# Shaping a nanobody against a DUF433 protein

The target is a DUF433 domain-containing protein from Solibacteraceae, possibly just one domain of it.

Target sequence: MSAEKRARLNEIVSADPQLMHGTPCFRGTRVPVHLLLDDLKSGATINEFLAGCPSVPRSFVEAYLELAQDLVAECVVS

The binder is a 118-residue nanobody, numbered sequentially rather than by an antibody scheme.

Starting sequence: QVKLEESGGGLVQAGGSLRLSCAASGSTSYLYNMGWFRQAPGKEREFVADIVLRDDRTYYADSVKGRFTIYRDNYKNTVYLQMNSLKPEDTAVYYCNAYSYRDDLDYWGQGTQVTVSS

Predicted complex (target, then binder):
Amino acid sequence: MSAEKRARLNEIVSADPQLMHGTPCFRGTRVPVHLLLDDLKSGATINEFLAGCPSVPRSFVEAYLELAQDLVAECVVS
Amino acid sequence: QVKLEESGGGLVQAGGSLRLSCAASGSTSYLYNMGWFRQAPGKEREFVADIVLRDDRTYYADSVKGRFTIYRDNYKNTVYLQMNSLKPEDTAVYYCNAYSYRDDLDYWGQGTQVTVSS
């Protein structure tokens, strides 16, 4: 993963050992990032996730999904 | 809204065992984890153990590892804390806690007293 993508990821996700036992959360919140994917897998929309987790900015959700796509592409192309 | 009700506290001799229970009711589908904190008189509340409800991952404070076991009953939204090899230092009010990721709030029970005599 490039330094630029790491920097972008660090702007939207944090893992603090003092919060949620170090579980990756959307930065500035205690909402674990995996809950987004769990909601989507269960058929919820991004709008429904955001309504359920109002502390999470929409831009963070969109950036997370874009970075996840880019990471998968990097792994396959490498 | 979520309601947490603890039970199982009491007086026990050092080396003994107790099992605490916490039942969750109300809007429980958005709870991420349930667990236990404790507070001795004159001290700050401290983490004891919790369990992540989706995958049953468990976490323990160092002071209780190997002596306490947290687990849950899938059918009743109930979490248990099995406390073995109890020490006088474990004397505290034990509070059930749950985090709701929809509300971004912690919920707390009323507390149950555990007293360990030497």

The target's site combines loop residues (Met20, His21, Thr23, Thr29 to Pro32, Cys53 to Ser55) with helical ones (His34, Leu35, Asp38, Gly52). Nothing here is measured: every structure and every effect on binding comes from a model. Each design is built from, and compared with, the best so far, called the parent sequence.

## 1. Histidine at 32

If p.Tyr32His goes into the binder, is the predicted complex more or less stable? Less stable. In CDR1, Tyr32 lies against the target's Met20, Pro32, His34 and Leu35 and hydrogen-bonds to His34. Histidine yields no reliable pose, perhaps because its smaller, more polar ring covers this largely greasy patch poorly.

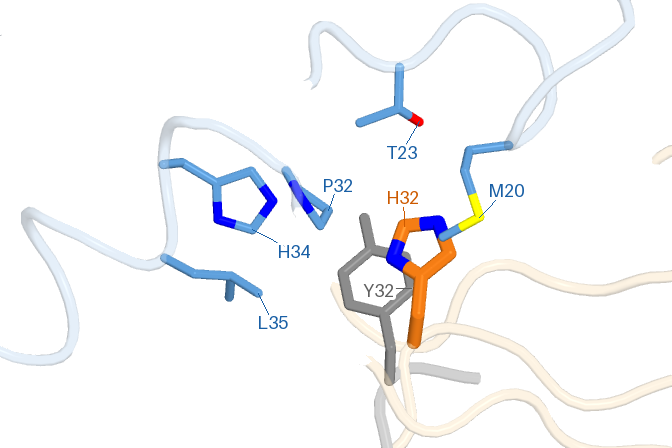
The p.Tyr32His swap beside target Met20, Thr23, Pro32, His34 and Leu35, with the old side chain gray, the new one orange and target residues blue. Each close-up shows one of several predicted models, with close polar atoms joined by dashes; some don't hold up in repeat predictions, and the text doesn't count them.

## 2. Glycine at 56

Is complex formation favoured or disfavoured by p.Asp56Gly? Neither, the model suggests. This CDR2 position makes no lasting target contact with either residue, and the parent sequence keeps its aspartate.

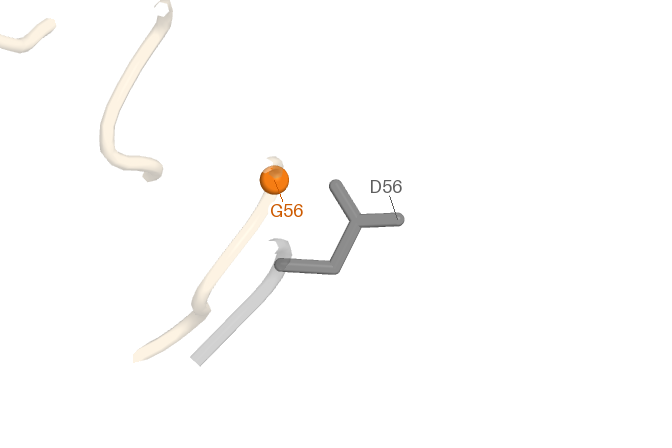
The p.Asp56Gly swap, with no target residue close enough to draw.

## 3. Positions 99, 101 and 106

Do p.Tyr99Lys, p.Tyr101Phe and p.Asp106Gly leave the target bound more firmly than the parent sequence does? No, far less firmly, by prediction. In the parent's CDR3, Tyr99 rests on target Met20 and Arg30, Tyr101 rests on Leu35 and Cys53, and Asp106 forms a salt bridge with Arg30. The variant has no dependable pose. Removing an acid while adding a positive charge near arginine could explain this, but no swap is isolated.

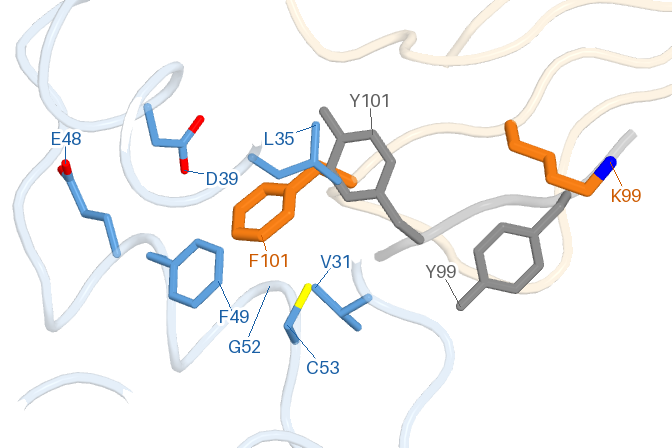
The p.Tyr101Phe and p.Tyr99Lys swaps with target Val31, Leu35, Asp39, Glu48, Phe49, Gly52 and Cys53.

## 4. Aspartate at 32

Would p.Tyr32Asp make the modelled complex more or less stable? Less stable. The ring that covers target Met20, Pro32 and Leu35 gives way to a short acid, and the model cannot place the binder with confidence. Burying a charge there is probably costly.

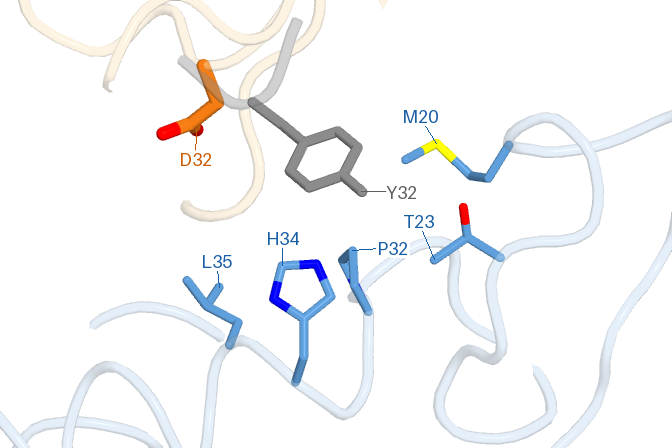
The p.Tyr32Asp swap with target Met20, Thr23, Pro32, His34 and Leu35.

## 5. Phenylalanine at 99

Does p.Tyr99Phe favour or disfavour the predicted complex? Neither; it fares about the same. Phenylalanine sits against target Met20 and Arg30 as tyrosine does, suggesting that the ring matters more than the hydroxyl. The parent sequence stays unchanged.

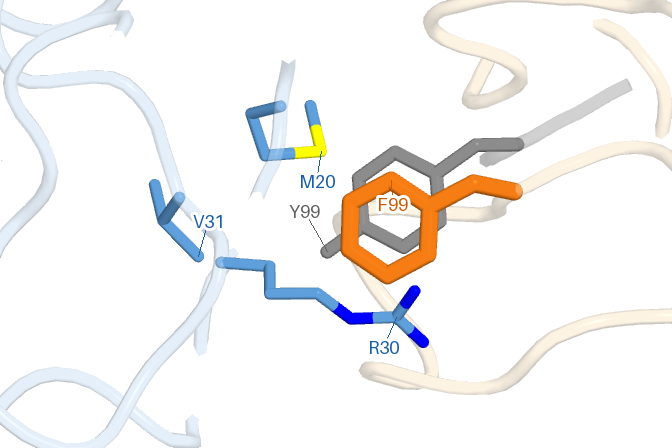
The p.Tyr99Phe swap with target Met20, Arg30 and Val31.

## 6. Positions 54, 102 and 104

With p.Arg54Tyr, p.Arg102Ala and p.Asp104Gln, is the target predicted to be held more firmly? Yes, more firmly. In CDR2, Tyr54 gives up arginine's salt bridge with target Asp38 and leans on His34 instead. In CDR3, Arg102 rested on target Gly52, while alanine only grazes Gly52 and Pro54.

The binder's Asp104 hardly reached target Arg30 and Ser55. The longer, neutral glutamine lies along Thr29, Arg30 and Val31, hydrogen-bonding to the Arg30 backbone and to Ser55. That is a plausible source of the gain, though the swaps are not separated. All three enter the parent sequence.

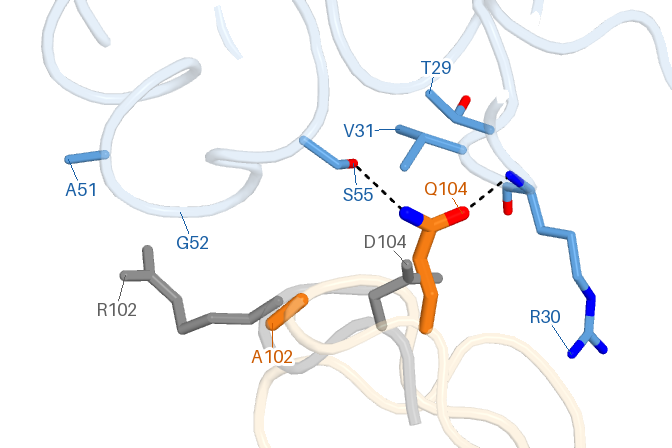
The p.Asp104Gln and p.Arg102Ala swaps with target Thr29, Arg30, Val31, Ala51, Gly52 and Ser55.

## 7. Positions 32, 50 and 59

If the binder takes p.Tyr32Ser, p.Asp50Asn and p.Tyr59Phe, does predicted stability rise or fall? It falls sharply, and no convincing pose remains. In the parent's CDR2, Asp50 and Tyr59 both press on target His21, with Asp50 hydrogen-bonding to it. Their replacements keep similar shapes, whereas serine strips away the ring at 32. That makes serine a suspect, but any of the swaps may contribute.

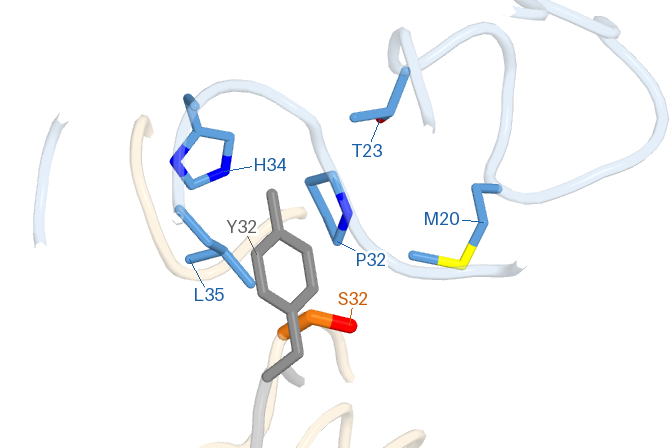
The p.Tyr32Ser swap with target Met20, Thr23, Pro32, His34 and Leu35.

## 8. Glutamate at 30

Is complex formation favoured or disfavoured by p.Tyr30Glu? Strongly disfavoured in the model, which finds no trustworthy pose. The binder's Tyr30, in CDR1, rests on target Gly52. Glycine leaves backbone exposed, which may suit a flat ring better than a carboxylate, although so modest a contact does not fully explain the drop.

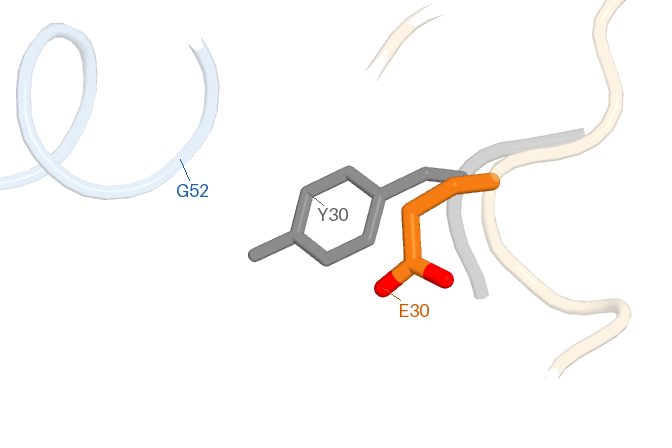
The p.Tyr30Glu swap with target Gly52.

## 9. Positions 50, 99 and 106

Do p.Asp50Ser, p.Tyr99Arg and p.Asp106Asn tighten the predicted grip on the target? No, they loosen it greatly, leaving the pose uncertain. In the parent sequence, Asp50 bonds to target His21, Asp106 pairs with Arg30, and Tyr99 now adds a hydrogen bond to the Arg30 backbone. Two acids disappear and an arginine arrives where it could repel the target's own, though the individual effects are unknown.

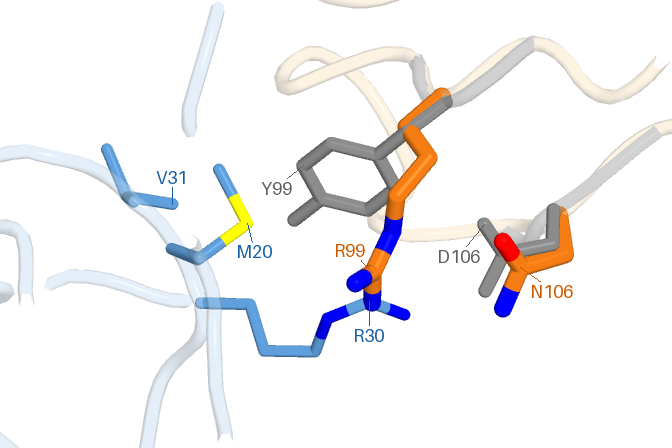
The p.Tyr99Arg and p.Asp106Asn swaps laid onto the parent's pose, with target Met20, Arg30 and Val31.

## 10. Asparagine at 32

Would the computed complex be more or less stable with p.Tyr32Asn? Much less stable, with no reliable pose. Asparagine is neutral and can hydrogen-bond, but is probably too small to span target Met20, Pro32, His34 and Leu35. Alongside histidine and aspartate, it suggests that polar groups cannot stand in for tyrosine's broad ring.

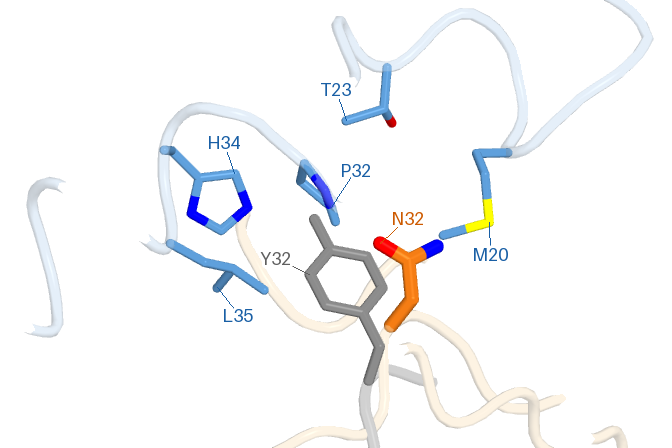
The p.Tyr32Asn swap with target Met20, Thr23, Pro32, His34 and Leu35.

## 11. Positions 50, 54 and 59

Do p.Asp50His, p.Tyr54Ala and p.Tyr59Lys favour or disfavour binding? They are predicted to disfavour it heavily. The binder's Asp50 and Tyr59, both partners of target His21, change in shape and charge, while alanine removes the ring that meets His34. The model settles on no pose, and the loss cannot be assigned to one swap.

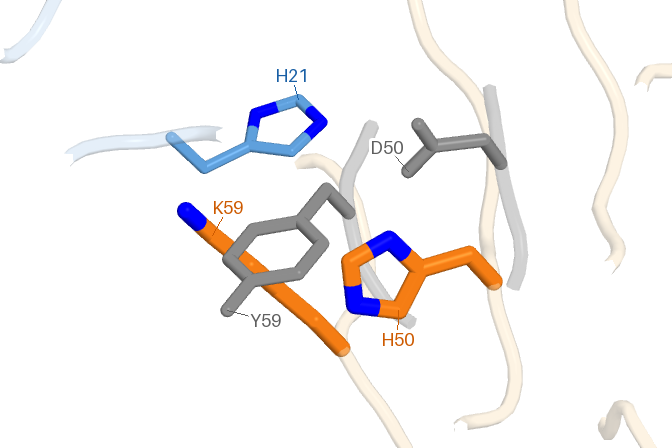
The p.Asp50His and p.Tyr59Lys swaps with target His21.

## 12. Positions 54, 99 and 104

Is the target bound more firmly after p.Tyr54Asn, p.Tyr99Asn and p.Gln104Met? No, the prediction is far weaker binding, without a credible pose. The asparagines remove rings from target His34 and from Met20 and Arg30. Methionine lacks glutamine's amide for bonding to the Arg30 backbone and Ser55. Any or all of these losses could matter.

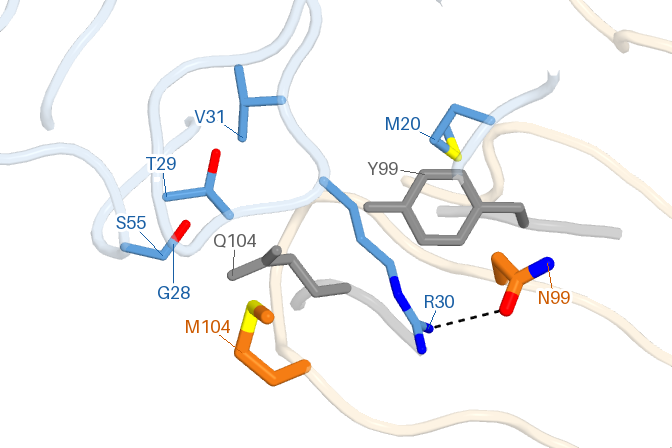
The p.Gln104Met and p.Tyr99Asn swaps with target Met20, Gly28, Thr29, Arg30, Val31 and Ser55.

## 13. Aspartate at 99

If p.Tyr99Asp goes in, is the modelled complex more or less stable? Far less stable, with no dependable pose. An acid might seem a natural partner for target Arg30, but tyrosine packs against both that residue and Met20. The position seems to need a ring's surface more than an opposite charge.

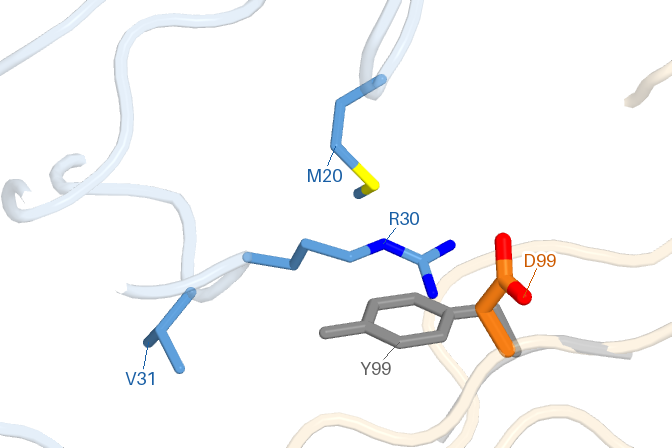
The p.Tyr99Asp swap laid onto the parent's pose, with target Met20, Arg30 and Val31.

## 14. Phenylalanine at 99, revisited

Is complex formation favoured or disfavoured by p.Tyr99Phe in the current parent sequence? Favoured, the model says. The ring stays against target Met20 and Arg30, while the hydrogen bond to the Arg30 backbone goes. The binder's Gln104 also loses its contact with target Val31 and its bond to Ser55.

These losses do not explain the gain. The same swap was neutral in design 5, so its effect appears to depend on the surrounding sequence. Phe99 is carried forward.

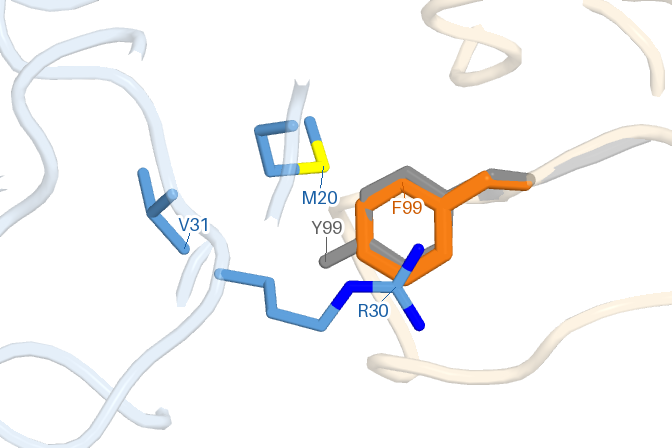
The p.Tyr99Phe swap with target Met20, Arg30 and Val31.

## 15. Aspartate at 100

Does p.Ser100Asp leave the target more firmly bound? Yes, by prediction. Neither residue at this CDR3 position touches the target consistently, so contacts offer no explanation; an effect on loop shape or overall charge is possible. Asp100 joins the parent sequence.

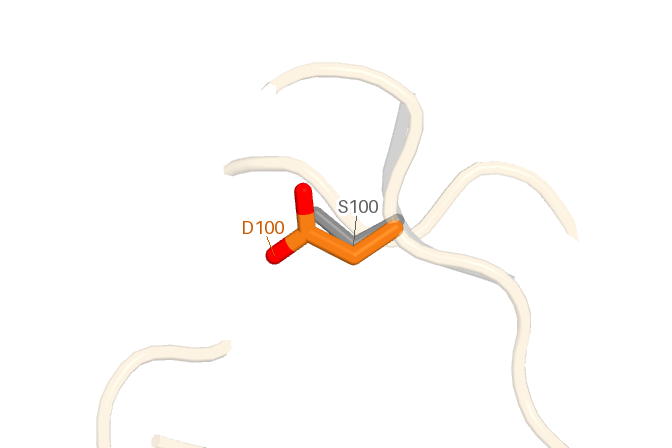
The p.Ser100Asp swap, with no target residue close enough to draw.

## 16. Glycine at 56, revisited

Would p.Asp56Gly now make the predicted complex more or less stable? About equally stable. As before, neither residue has a steady partner on the target, and the parent sequence retains Asp56.

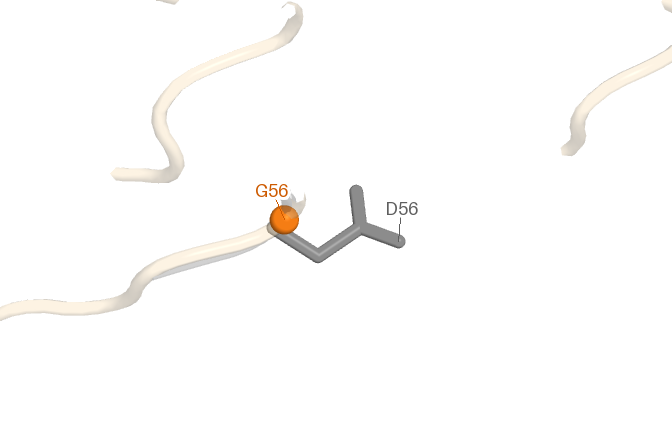
The p.Asp56Gly swap, with no target residue near enough to show.

## 17. Positions 54, 101 and 106

Is complex formation favoured or disfavoured by p.Tyr54Trp, p.Tyr101Met and p.Asp106Asn? Strongly disfavoured in the model, and the pose is uncertain. Tryptophan adds bulk where tyrosine meets target His34, methionine replaces the ring on Leu35 and Cys53, and asparagine removes the charge that pairs with Arg30. Every design that alters Asp106 fares badly, but each carries other swaps too.

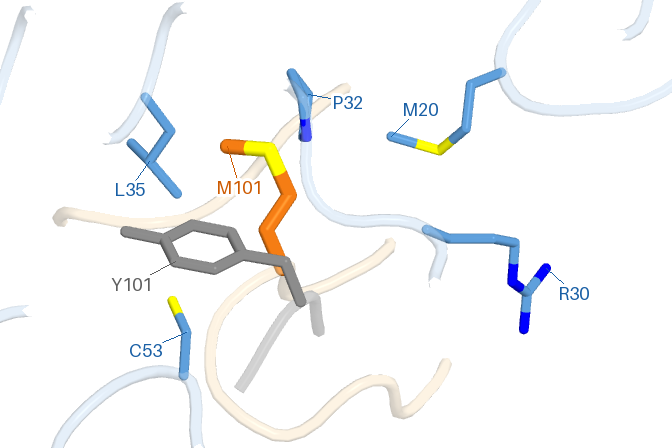
The p.Tyr101Met swap with target Met20, Arg30, Pro32, Leu35 and Cys53.

## What this target wants

The best binder is design 15, carrying p.Arg54Tyr, p.Tyr99Phe, p.Ser100Asp, p.Arg102Ala and p.Asp104Gln. It is predicted to bind far better than the start, with a confidently modelled interface.

Final sequence: QVKLEESGGGLVQAGGSLRLSCAASGSTSYLYNMGWFRQAPGKEREFVADIVLYDDRTYYADSVKGRFTIYRDNYKNTVYLQMNSLKPEDTAVYYCNAFDYADQLDYWGQGTQVTVSS

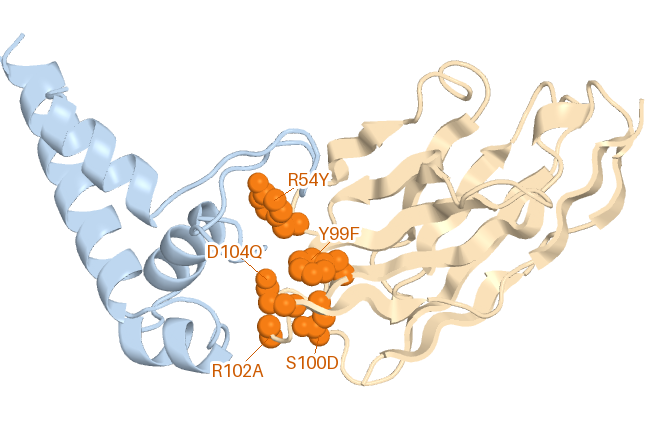
The final complex, with the target pale blue, the binder pale orange and side chains that differ from the start as orange spheres.

The predictions favour aromatic rings on the binder: Tyr32 over target Met20, Pro32, His34 and Leu35, Phe99 against Met20 and Arg30, and Tyr30 on Gly52. Single swaps support each of these. They also favour Asp100, despite its lack of steady contact, while position 56 tolerates aspartate or glycine.

The rest of the interface is less directly tested. Target His21 is held by the binder's Asp50, Tyr59 and framework Phe47, the last never varied. Target Arg30 takes a salt bridge from Asp106 and a backbone hydrogen bond from Gln104. The binder's Tyr54 meets target His34, and its Tyr101 covers Leu35 and Cys53.

The models argue against smaller polar side chains at binder position 32 and acids at 30 or 99. With less certainty, they also discourage a positive charge at 99 and removing the acids at 50 and 106.